Researcher: How does a small protein grip a surface that mixes greasy side chains, charged groups and backbone in need of hydrogen bonds? That is the problem at this site on the beta subunit of a bacterial aromatic-ring-hydroxylating dioxygenase.

The target is: MIKREIAEDFLYMEARLIDQRKFCDWLELFTKDGIYWLPINENSKPKDHLSLIYDDDLRRRERIRRLELSPPSQAPFSSTLHVVSNVEVEAGDDDHDVVLHSVQMVYEIRGGDDRQFELGDARIFAARAEHRLRLHDTNWKIVLKRMVLLNRHIPIPNLTFII

The starting minibinder, of 86 residues, is: EEEYWIMLNANKNPDDDDAEPPVLRFLLYIGDDNITVTVEFDKHGRVVSVEVESETDVEYEVEVEYLDDDDDSITVMIILTPKRVR

Backbone model:
């Protein structure tokens, strides 16, 4: 049984891990069969032709590896700040399952140089988020993280970060 | 080595194979350049074409790679490398 306060703490912790680039810790939040999914739109299904992201464990790790490659030729990396709000808790199939709904806004800039070299304007990504969690021992783990972007009417800014 | 990449998922066996898969447009910022990458897919989720429009008229080498995830899905990598002009 999860209260909204605990659900919020989980989502805030996930956001902190991502924004601090603690990607190994973020990967460990998922179950072995967990899915990180950004569908094209709200009505998309897993069996549709395309998803912006549909990562199982192998592909989440591959995405992280590519984001952490640091030859200078692929710098600068994105810096992000996640704002999590409108958290709602929905009961799952039993006491070991829960579904979290939230609205997230992610501010993103490219580059982080103390010399203040500017590489573009901040971008804002808004999404409705669904986190399906399962209790493993004493820790909640992500079985599904589903993010539906608001920004689907314009060219998709390439996602060089974790949303 | 200056590689830029788009990494997305395609379904090999979509439930509605009569639906047209979308043409997707991605915006990438590469140095001083803004580029738009337009990707066409066939009904099985494989890439038919990739067009790159550069605001600074830089040419890009385009490579498409498929990473098999399982029987039903693949990961599509679209890799862009600026061509050297000398």
């Amino acid at each position: 049984m999860i209260k909204r306060e605990i659900a919020e703490d989980f989502l805030y912790m996930e956001a902190r891990l991502i924004d601090q680039r603690k990607f190994c810790d973020w990967l460990e939040l998922f179950t072995k069969d967990g899915i990180y999914w950004l569908p094209i739109n709200e009505n998309s299904k897993p069996k549709d032709h395309l998803s912006l992201i549909y990562d199982d464990d192998l592909r989440r790790r591959e995405r992280i590896r590519r984001l952490e490659l640091s030859p200078p030729s692929q710098a600068p990396f994105s810096s992000t700040l996640h704002v999590v709000s409108n958290v709602e808790v929905e009961a799952g199939d039993d006491d070991h399952d829960v579904v979290l709904h939230s609205v997230q806004m992610v501010y993103e800039i490219r580059g982080g140089d103390d010399r203040q070299f500017e590489l573009g304007d901040a971008r804002i990504f808004a999404a409705r988020a669904e986190h399906r969690l399962r209790l493993h021992d004493t820790n909640w783990k992500i079985v599904l993280k589903r993010m539906v972007l608001l920004n689907r009417h314009i060219p998709i800014p390439n996602l060089t970060f974790i949303i | 080595e200056e590689e830029y990449w788009i990494m997305l998922n395609a379904n090999k066996n979509p439930d509605d194979d009569d639906a047209e898969p979308p043409v997707l447009r991605f915006l990438l910022y590469i140095g001083d350049d803004n580029i738009t990458v337009t990707v066409e897919f066939d009904k099985h989720g494989r890439v038919v074409s990739v067009e790159v429009e550069s605001e600074t008229d830089v040419e890009y080498e385009v490579e498409v790679e498929y990473l098999d995830d399982d029987d039903d899905s693949i990961t599509v990598m679209i890799i862009l490398t600026p061509k050297r002009v000398r």

Modeller: Every structure and effect here is computed, and none has been confirmed by experiment. At the start, the binder's first strand makes backbone hydrogen bonds with target His49 and Ser51, and its second with target Ile156 and Asn158. Each step is compared with the running best, initially this design.

Researcher: What does Pro21Asn + Gly45Asp do in the binder's loops?

Modeller: The pair is predicted to be harmless but no improvement, so it is left behind. Binder Pro21 rests against target His49, whereas asparagine finds no lasting partner. The new aspartate reaches target Leu50, so gain and loss may offset each other.

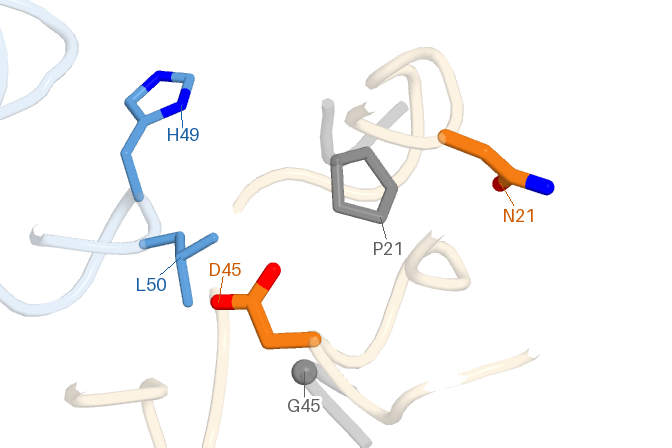
Gly45Asp + Pro21Asn beside target His49 and Leu50, with old side chains gray, new ones orange and target residues blue. These views use one predicted model apiece and draw its polar contacts as dashes; the description keeps to bonds found in a majority of the models.

Researcher: And Ala19Phe + Arg25Leu, in a loop and the second strand?

Modeller: The modelled interaction gets weaker. Binder Ala19's backbone hydrogen bond to target His49 gives way to phenylalanine packing. Leucine preserves arginine's contact with target Pro155 and backbone pairing with Ile156, but binder Asp32 now approaches target Glu118. The lost bond or the neighboring negative charges could be responsible.

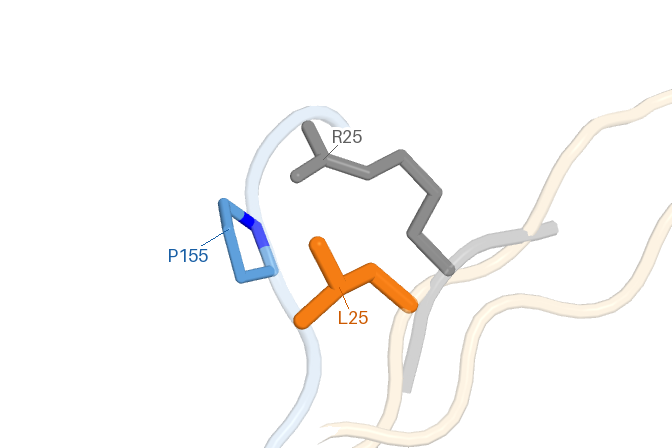
Arg25Leu beside target Pro155.

Researcher: What about the loop swap Asp16Asn?

Modeller: Predicted affinity is essentially unchanged, and the running best stands. Either residue only grazes target His49, which suggests this charge matters little.

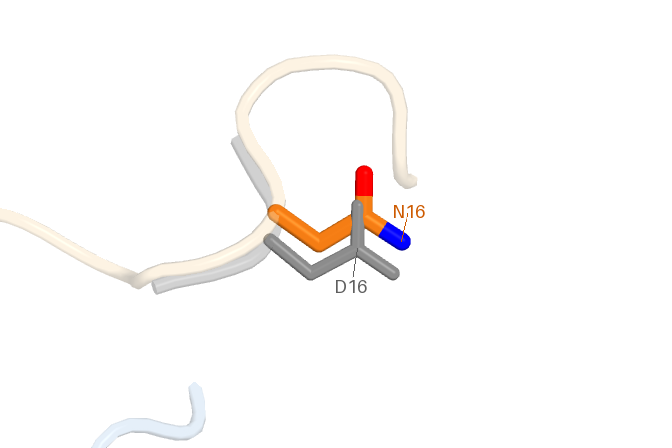
Asp16Asn, with no target residue near enough to be drawn.

Researcher: How does Pro21Ser + Gly45Trp fare in the loops?

Modeller: It is expected to reduce affinity. Tryptophan reaches target Leu50, but serine gives up proline's contact with target His49. The binder shifts, and its Asn11 and Pro14 stop packing against that histidine. Since the earlier pair here is tolerated, tryptophan's bulk is a plausible cause, though serine may contribute.

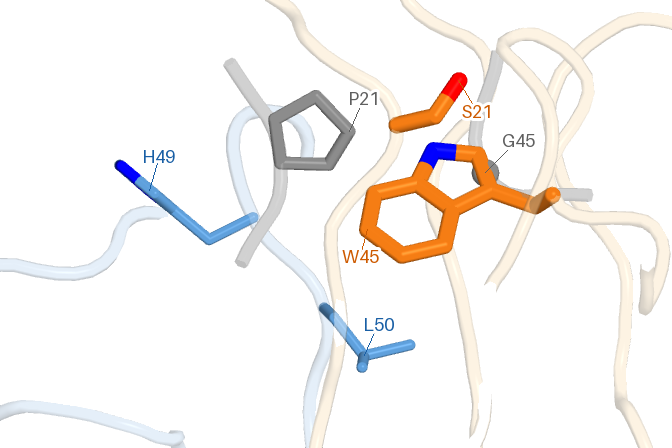
Gly45Trp + Pro21Ser near target His49 and Leu50.

Researcher: What comes of Ala10Ile + Arg25Leu, on the first and second strands?

Modeller: This design is expected to be a weaker binder. Isoleucine leans on target Leu50, which alanine only brushes, and leucine adds contact with target Ile154. Binder Leu24, however, leaves target Ile40. Both steps containing Arg25Leu lose ground, but neither isolates it.

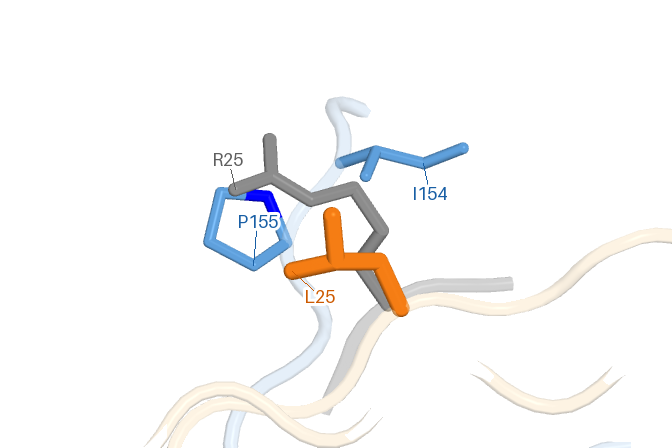
Arg25Leu beside target Ile154 and Pro155.

Researcher: And Tyr29Ser + Met77Ala, on the second and sixth strands?

Modeller: That is predicted to be harmful. Serine keeps tyrosine's backbone hydrogen bond to target Arg110, but alanine scarcely reaches target Arg66, where methionine lies snugly. Arginine's long side chain offers a packing surface, so shortening its partner may cost something, as may removing the tyrosine ring.

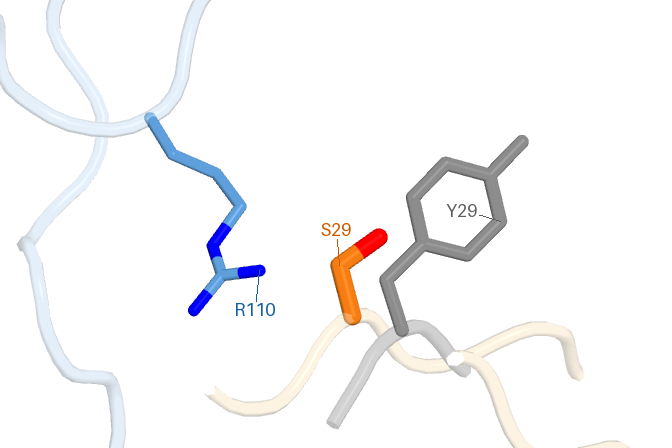
Tyr29Ser beside target Arg110.

Researcher: What about Asp15Lys + Tyr29Phe, in a loop and the second strand?

Modeller: The modelled interaction stays about level, and neither swap is kept. Lysine loses aspartate's backbone pairing with target Lys47. Phenylalanine retains the backbone bond to target Arg110 and settles against target Arg123 and Pro157, perhaps compensating.

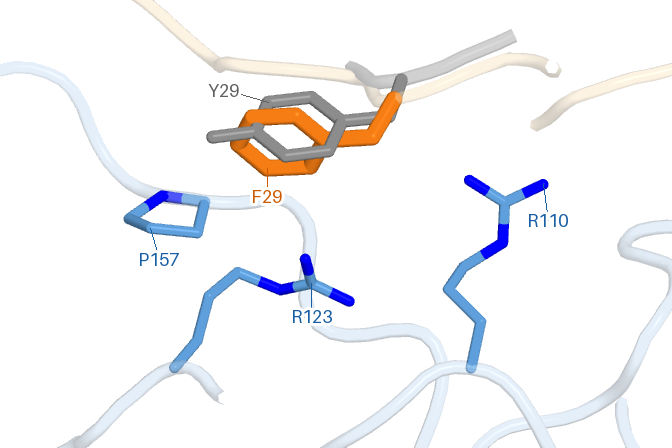
Tyr29Phe among target Arg110, Arg123 and Pro157.

Researcher: What does Phe26Leu do on the second strand?

Modeller: It is expected to reduce affinity. Phenylalanine sits against target Ile156, while leucine hardly reaches it. Both are hydrophobic, so the ring's size and flat shape probably matter.

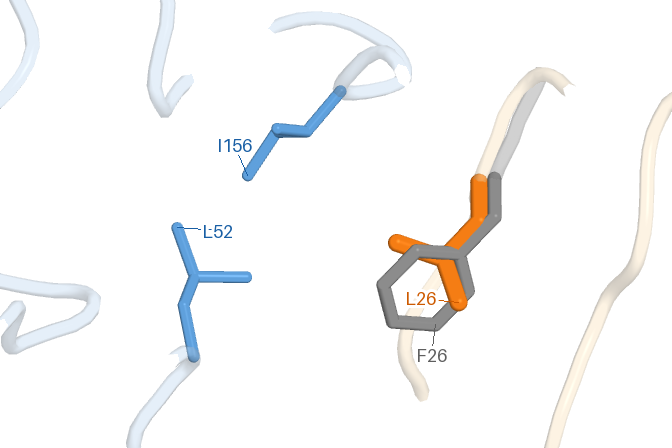
Phe26Leu near target Leu52 and Ile156.

Researcher: How about Leu8His + Asn11Thr, both on the first strand?

Modeller: The modelled interaction gets much weaker. Beforehand, binder Leu8 meets target Leu52, and binder Asn11 hydrogen-bonds to the backbone of target Lys47 and His49. Afterward the binder cannot be placed reliably, so its contacts are unknown. Polar histidine may suit the greasy spot poorly, but the swaps cannot be separated.

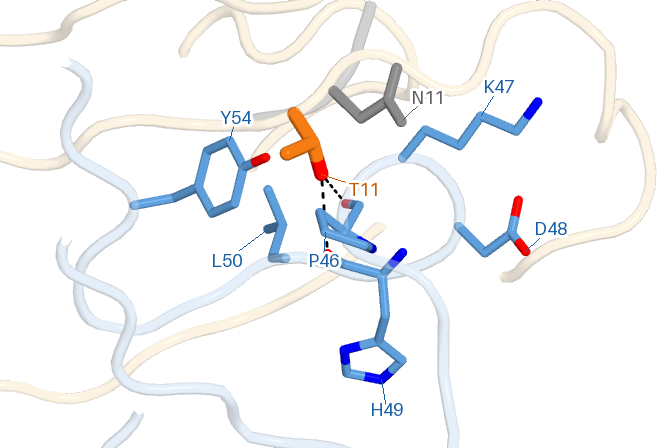
Asn11Thr with target Pro46 through Leu50 and Tyr54.

Researcher: And Asn11Gln alone?

Modeller: It is predicted to be harmful. Glutamine touches target Pro46 and Lys47 but loses asparagine's hydrogen bonds to target Lys47 and His49, along with its packing against that histidine. Its extra methylene may make it too long for this spot.

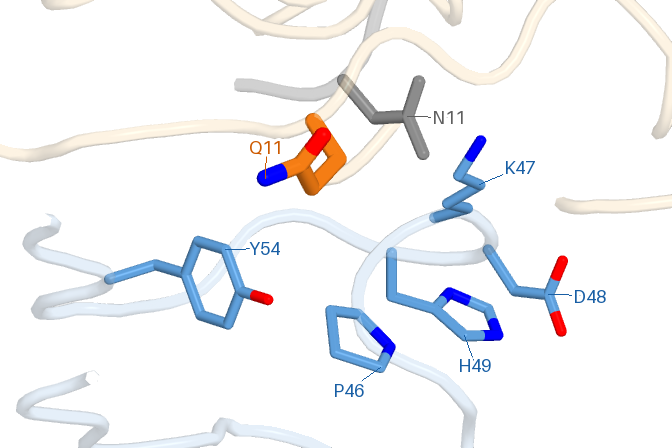
Asn11Gln with target Pro46 through His49 and Tyr54.

Researcher: What does Leu28Asn + Lys43Leu do, on the second strand and in a loop?

Modeller: The result is expected to be a weaker binder. Asparagine replaces leucine's packing against target Asn158 with a hydrogen bond, while binder position 43 loses its backbone bond to target His49. A polar group must shed water to bond at an interface, so the new bond may not repay those losses.

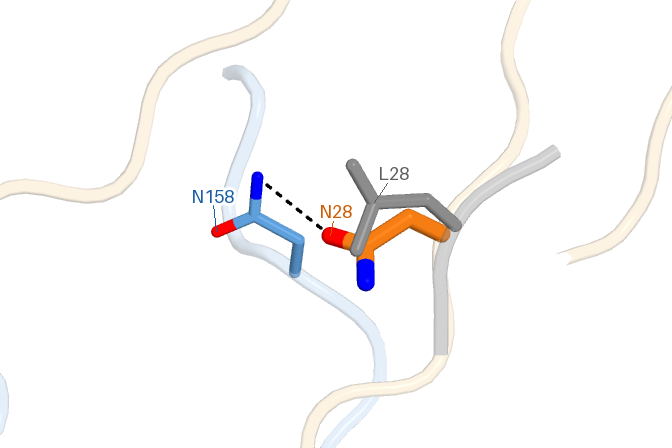
Leu28Asn beside target Asn158.

Researcher: What happens with Asn9Thr + Asn11Pro on the first strand?

Modeller: This is expected to be a much stronger binder, and it becomes the running best. Threonine preserves the backbone pairing with target Ser51 and the contact with target Tyr54. Proline gives up asparagine's hydrogen bonds and nestles against target Lys47, Asp48 and His49, while binder Asp15 gains a backbone bond to target Asp48. Threonine favors strands and proline restricts the backbone, so together they may hold this segment in a fitting shape. Neither can be credited alone.

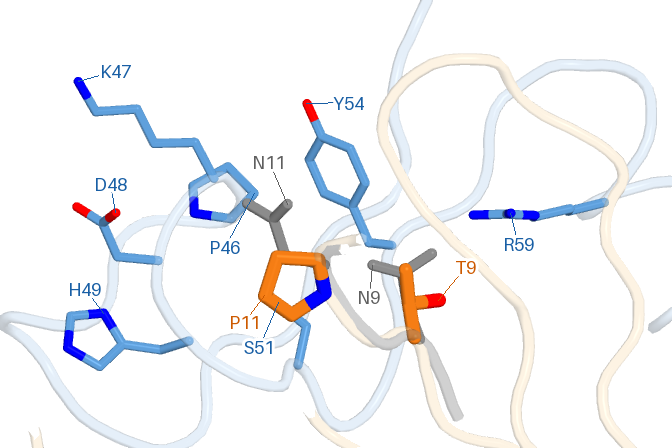
Asn9Thr + Asn11Pro with target Pro46 through His49, Ser51, Tyr54 and Arg59.

Researcher: From there, what about Pro11Arg?

Modeller: It is expected to reduce affinity sharply, so proline stays. Arginine still meets target Lys47, Asp48 and His49, reaches target Tyr54, and adds hydrogen bonds to the backbone of target Pro46 and His49. Binder Asp15 loses its bond to target Asp48, but overall the contacts do not explain so large a drop. Proline's compact, rigid ring may be worth more here than extra bonds.

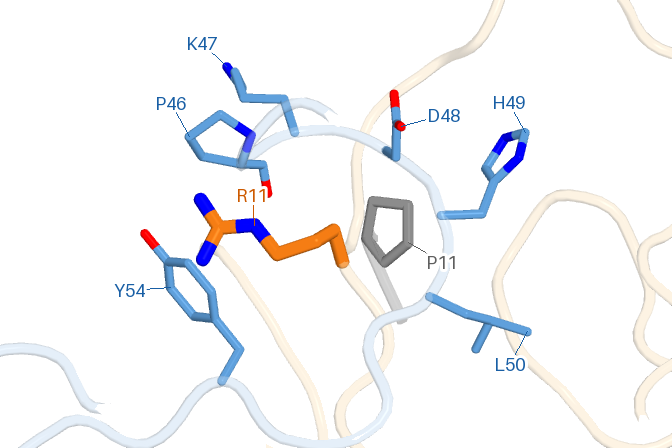
Pro11Arg with target Pro46 through Leu50 and Tyr54.

Researcher: How does Glu3Tyr fare, in the loop at the start of the binder?

Modeller: It is predicted to be helpful and joins the running best. Glutamate only skims target Ser73, whereas tyrosine lies against it and pairs with it backbone to backbone. The binder shifts: its Glu2 forms a salt bridge with target Arg110 and touches target Gln74, and its Tyr4 meets target Asn158. These gains appear to outweigh the backbone bonds lost by binder Trp5 and Asp15.

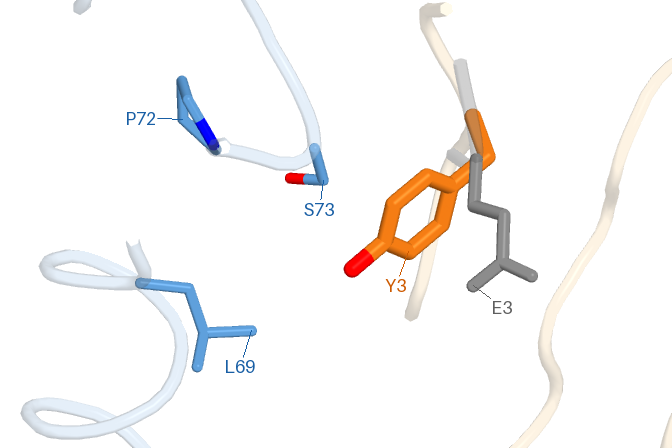
Glu3Tyr near target Leu69, Pro72 and Ser73.

Researcher: And Glu1Gly + Ser73Asn, at the binder's tip and on its own sixth strand?

Modeller: The modelled interaction gets weaker. Binder position 1 has no lasting partner either way, and the new asparagine reaches target Tyr54, which serine does not. But the binder moves, its Glu2 loses the salt bridge, and its Tyr3 loses the backbone pairing with target Ser73. That rearrangement may cost more than the new contact brings.

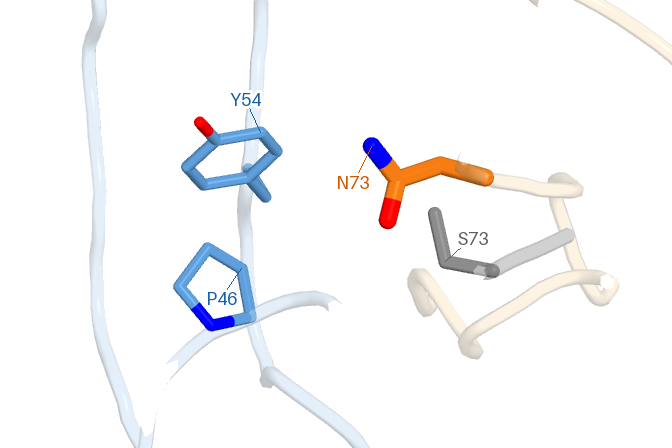
Binder Ser73Asn near target Pro46 and Tyr54.

Researcher: What does Phe26Leu do in the present running best?

Modeller: Here it is predicted to be very harmful. Leucine again falls short of target Ile156. In addition, binder Glu2 leaves target Gln74 and Arg110, and binder Tyr3 no longer lies against target Ser73. The ring may help seat the binder in a way that supports those contacts too.

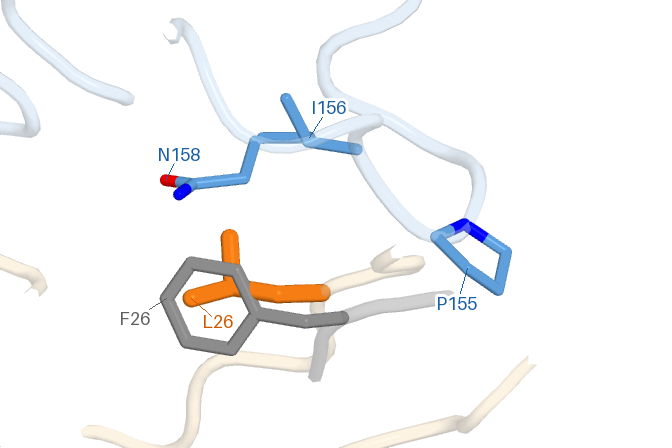
Phe26Leu near target Pro155, Ile156 and Asn158.

Researcher: And with a loop swap added, as Pro22Leu + Phe26Leu?

Modeller: That is expected to be a far weaker binder. Binder Leu22 touches target Leu50 as proline does, and this time binder Leu26 does reach target Ile156. Yet binder Glu2's salt bridge and Tyr3's backbone pairing disappear. Simply touching that isoleucine seems not to replace the aromatic ring, though losing the proline may also count.

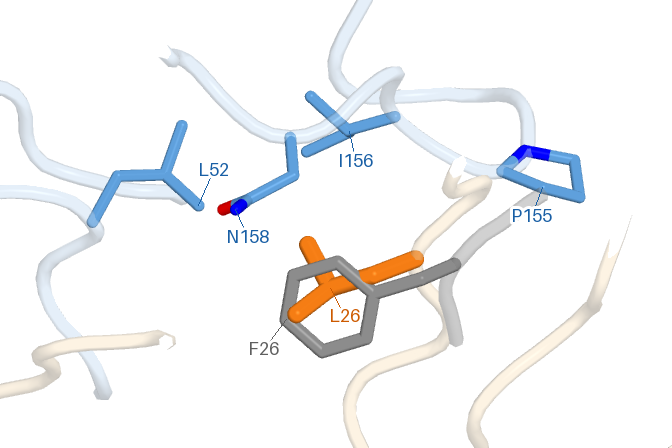
Phe26Leu with target Leu52, Pro155, Ile156 and Asn158.

Researcher: What comes of Leu28Met + Tyr29Pro on the second strand?

Modeller: The modelled interaction gets much weaker. Methionine keeps leucine's contact with target Asn158, but proline loses tyrosine's packing against target Arg123 and its backbone bond to target Asn158. Binder Glu2's salt bridge goes as well. Proline lacks a backbone amide hydrogen and often distorts strands, making it the likelier cause, although this step does not isolate it.

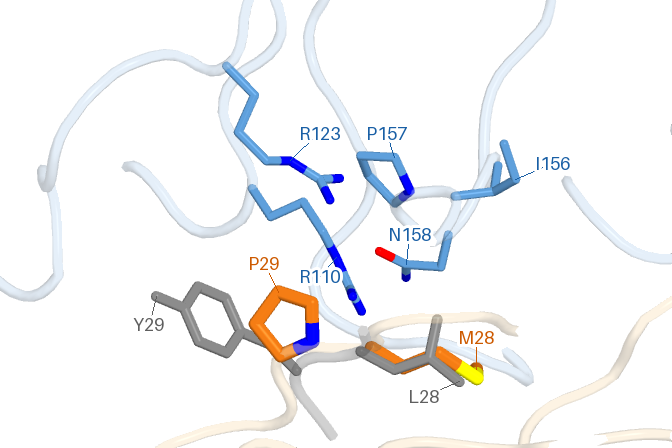
Leu28Met + Tyr29Pro with target Arg110, Arg123 and Ile156 through Asn158.

Researcher: Which design is best overall?

Modeller: The one carrying Glu3Tyr + Asn9Thr + Asn11Pro. It is expected to be a much stronger binder than the start, and its interface is predicted with confidence.

Its sequence is: EEYYWIMLTAPKNPDDDDAEPPVLRFLLYIGDDNITVTVEFDKHGRVVSVEVESETDVEYEVEVEYLDDDDDSITVMIILTPKRVR

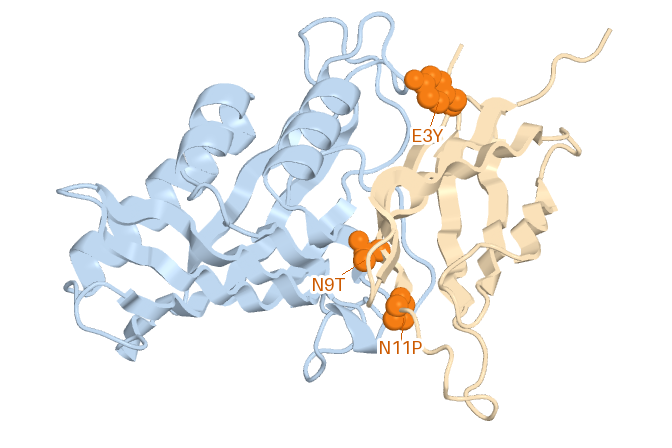
The whole final complex, with the target pale blue, the binder pale orange and the side chains changed by Glu3Tyr + Asn9Thr + Asn11Pro as orange spheres.

Researcher: So what does this target want from a binder?

Modeller: The predictions favor two strands that pair with its backbone, through binder Thr9 at target Ser51 and binder Arg25 and Leu27 at target Ile156. Hydrophobic side chains surround those bonds: binder Leu8 and Leu24 cover target Leu52, binder Pro22 and Phe41 cover target Leu50, and binder Phe26 sets its ring against target Ile156. Binder Trp5, Met7 and Met77 lie along the arginines of a target helix, and binder Tyr29 rests on target Arg123, where phenylalanine also seems acceptable.

They also favor a compact, rigid proline at binder position 11, together with threonine at 9, and a tyrosine at 3 against target Ser73, with the neighboring glutamate meeting target Arg110. They disfavor long, flexible side chains at binder position 11 and leucine at 26. Less certainly, because these swaps come in pairs, they argue against polar residues at 8 or 28, leucine at 25, serine or proline at 29, great bulk at 45 and a short side chain at 77. An added contact often brings no predicted gain when it unsettles those already in place.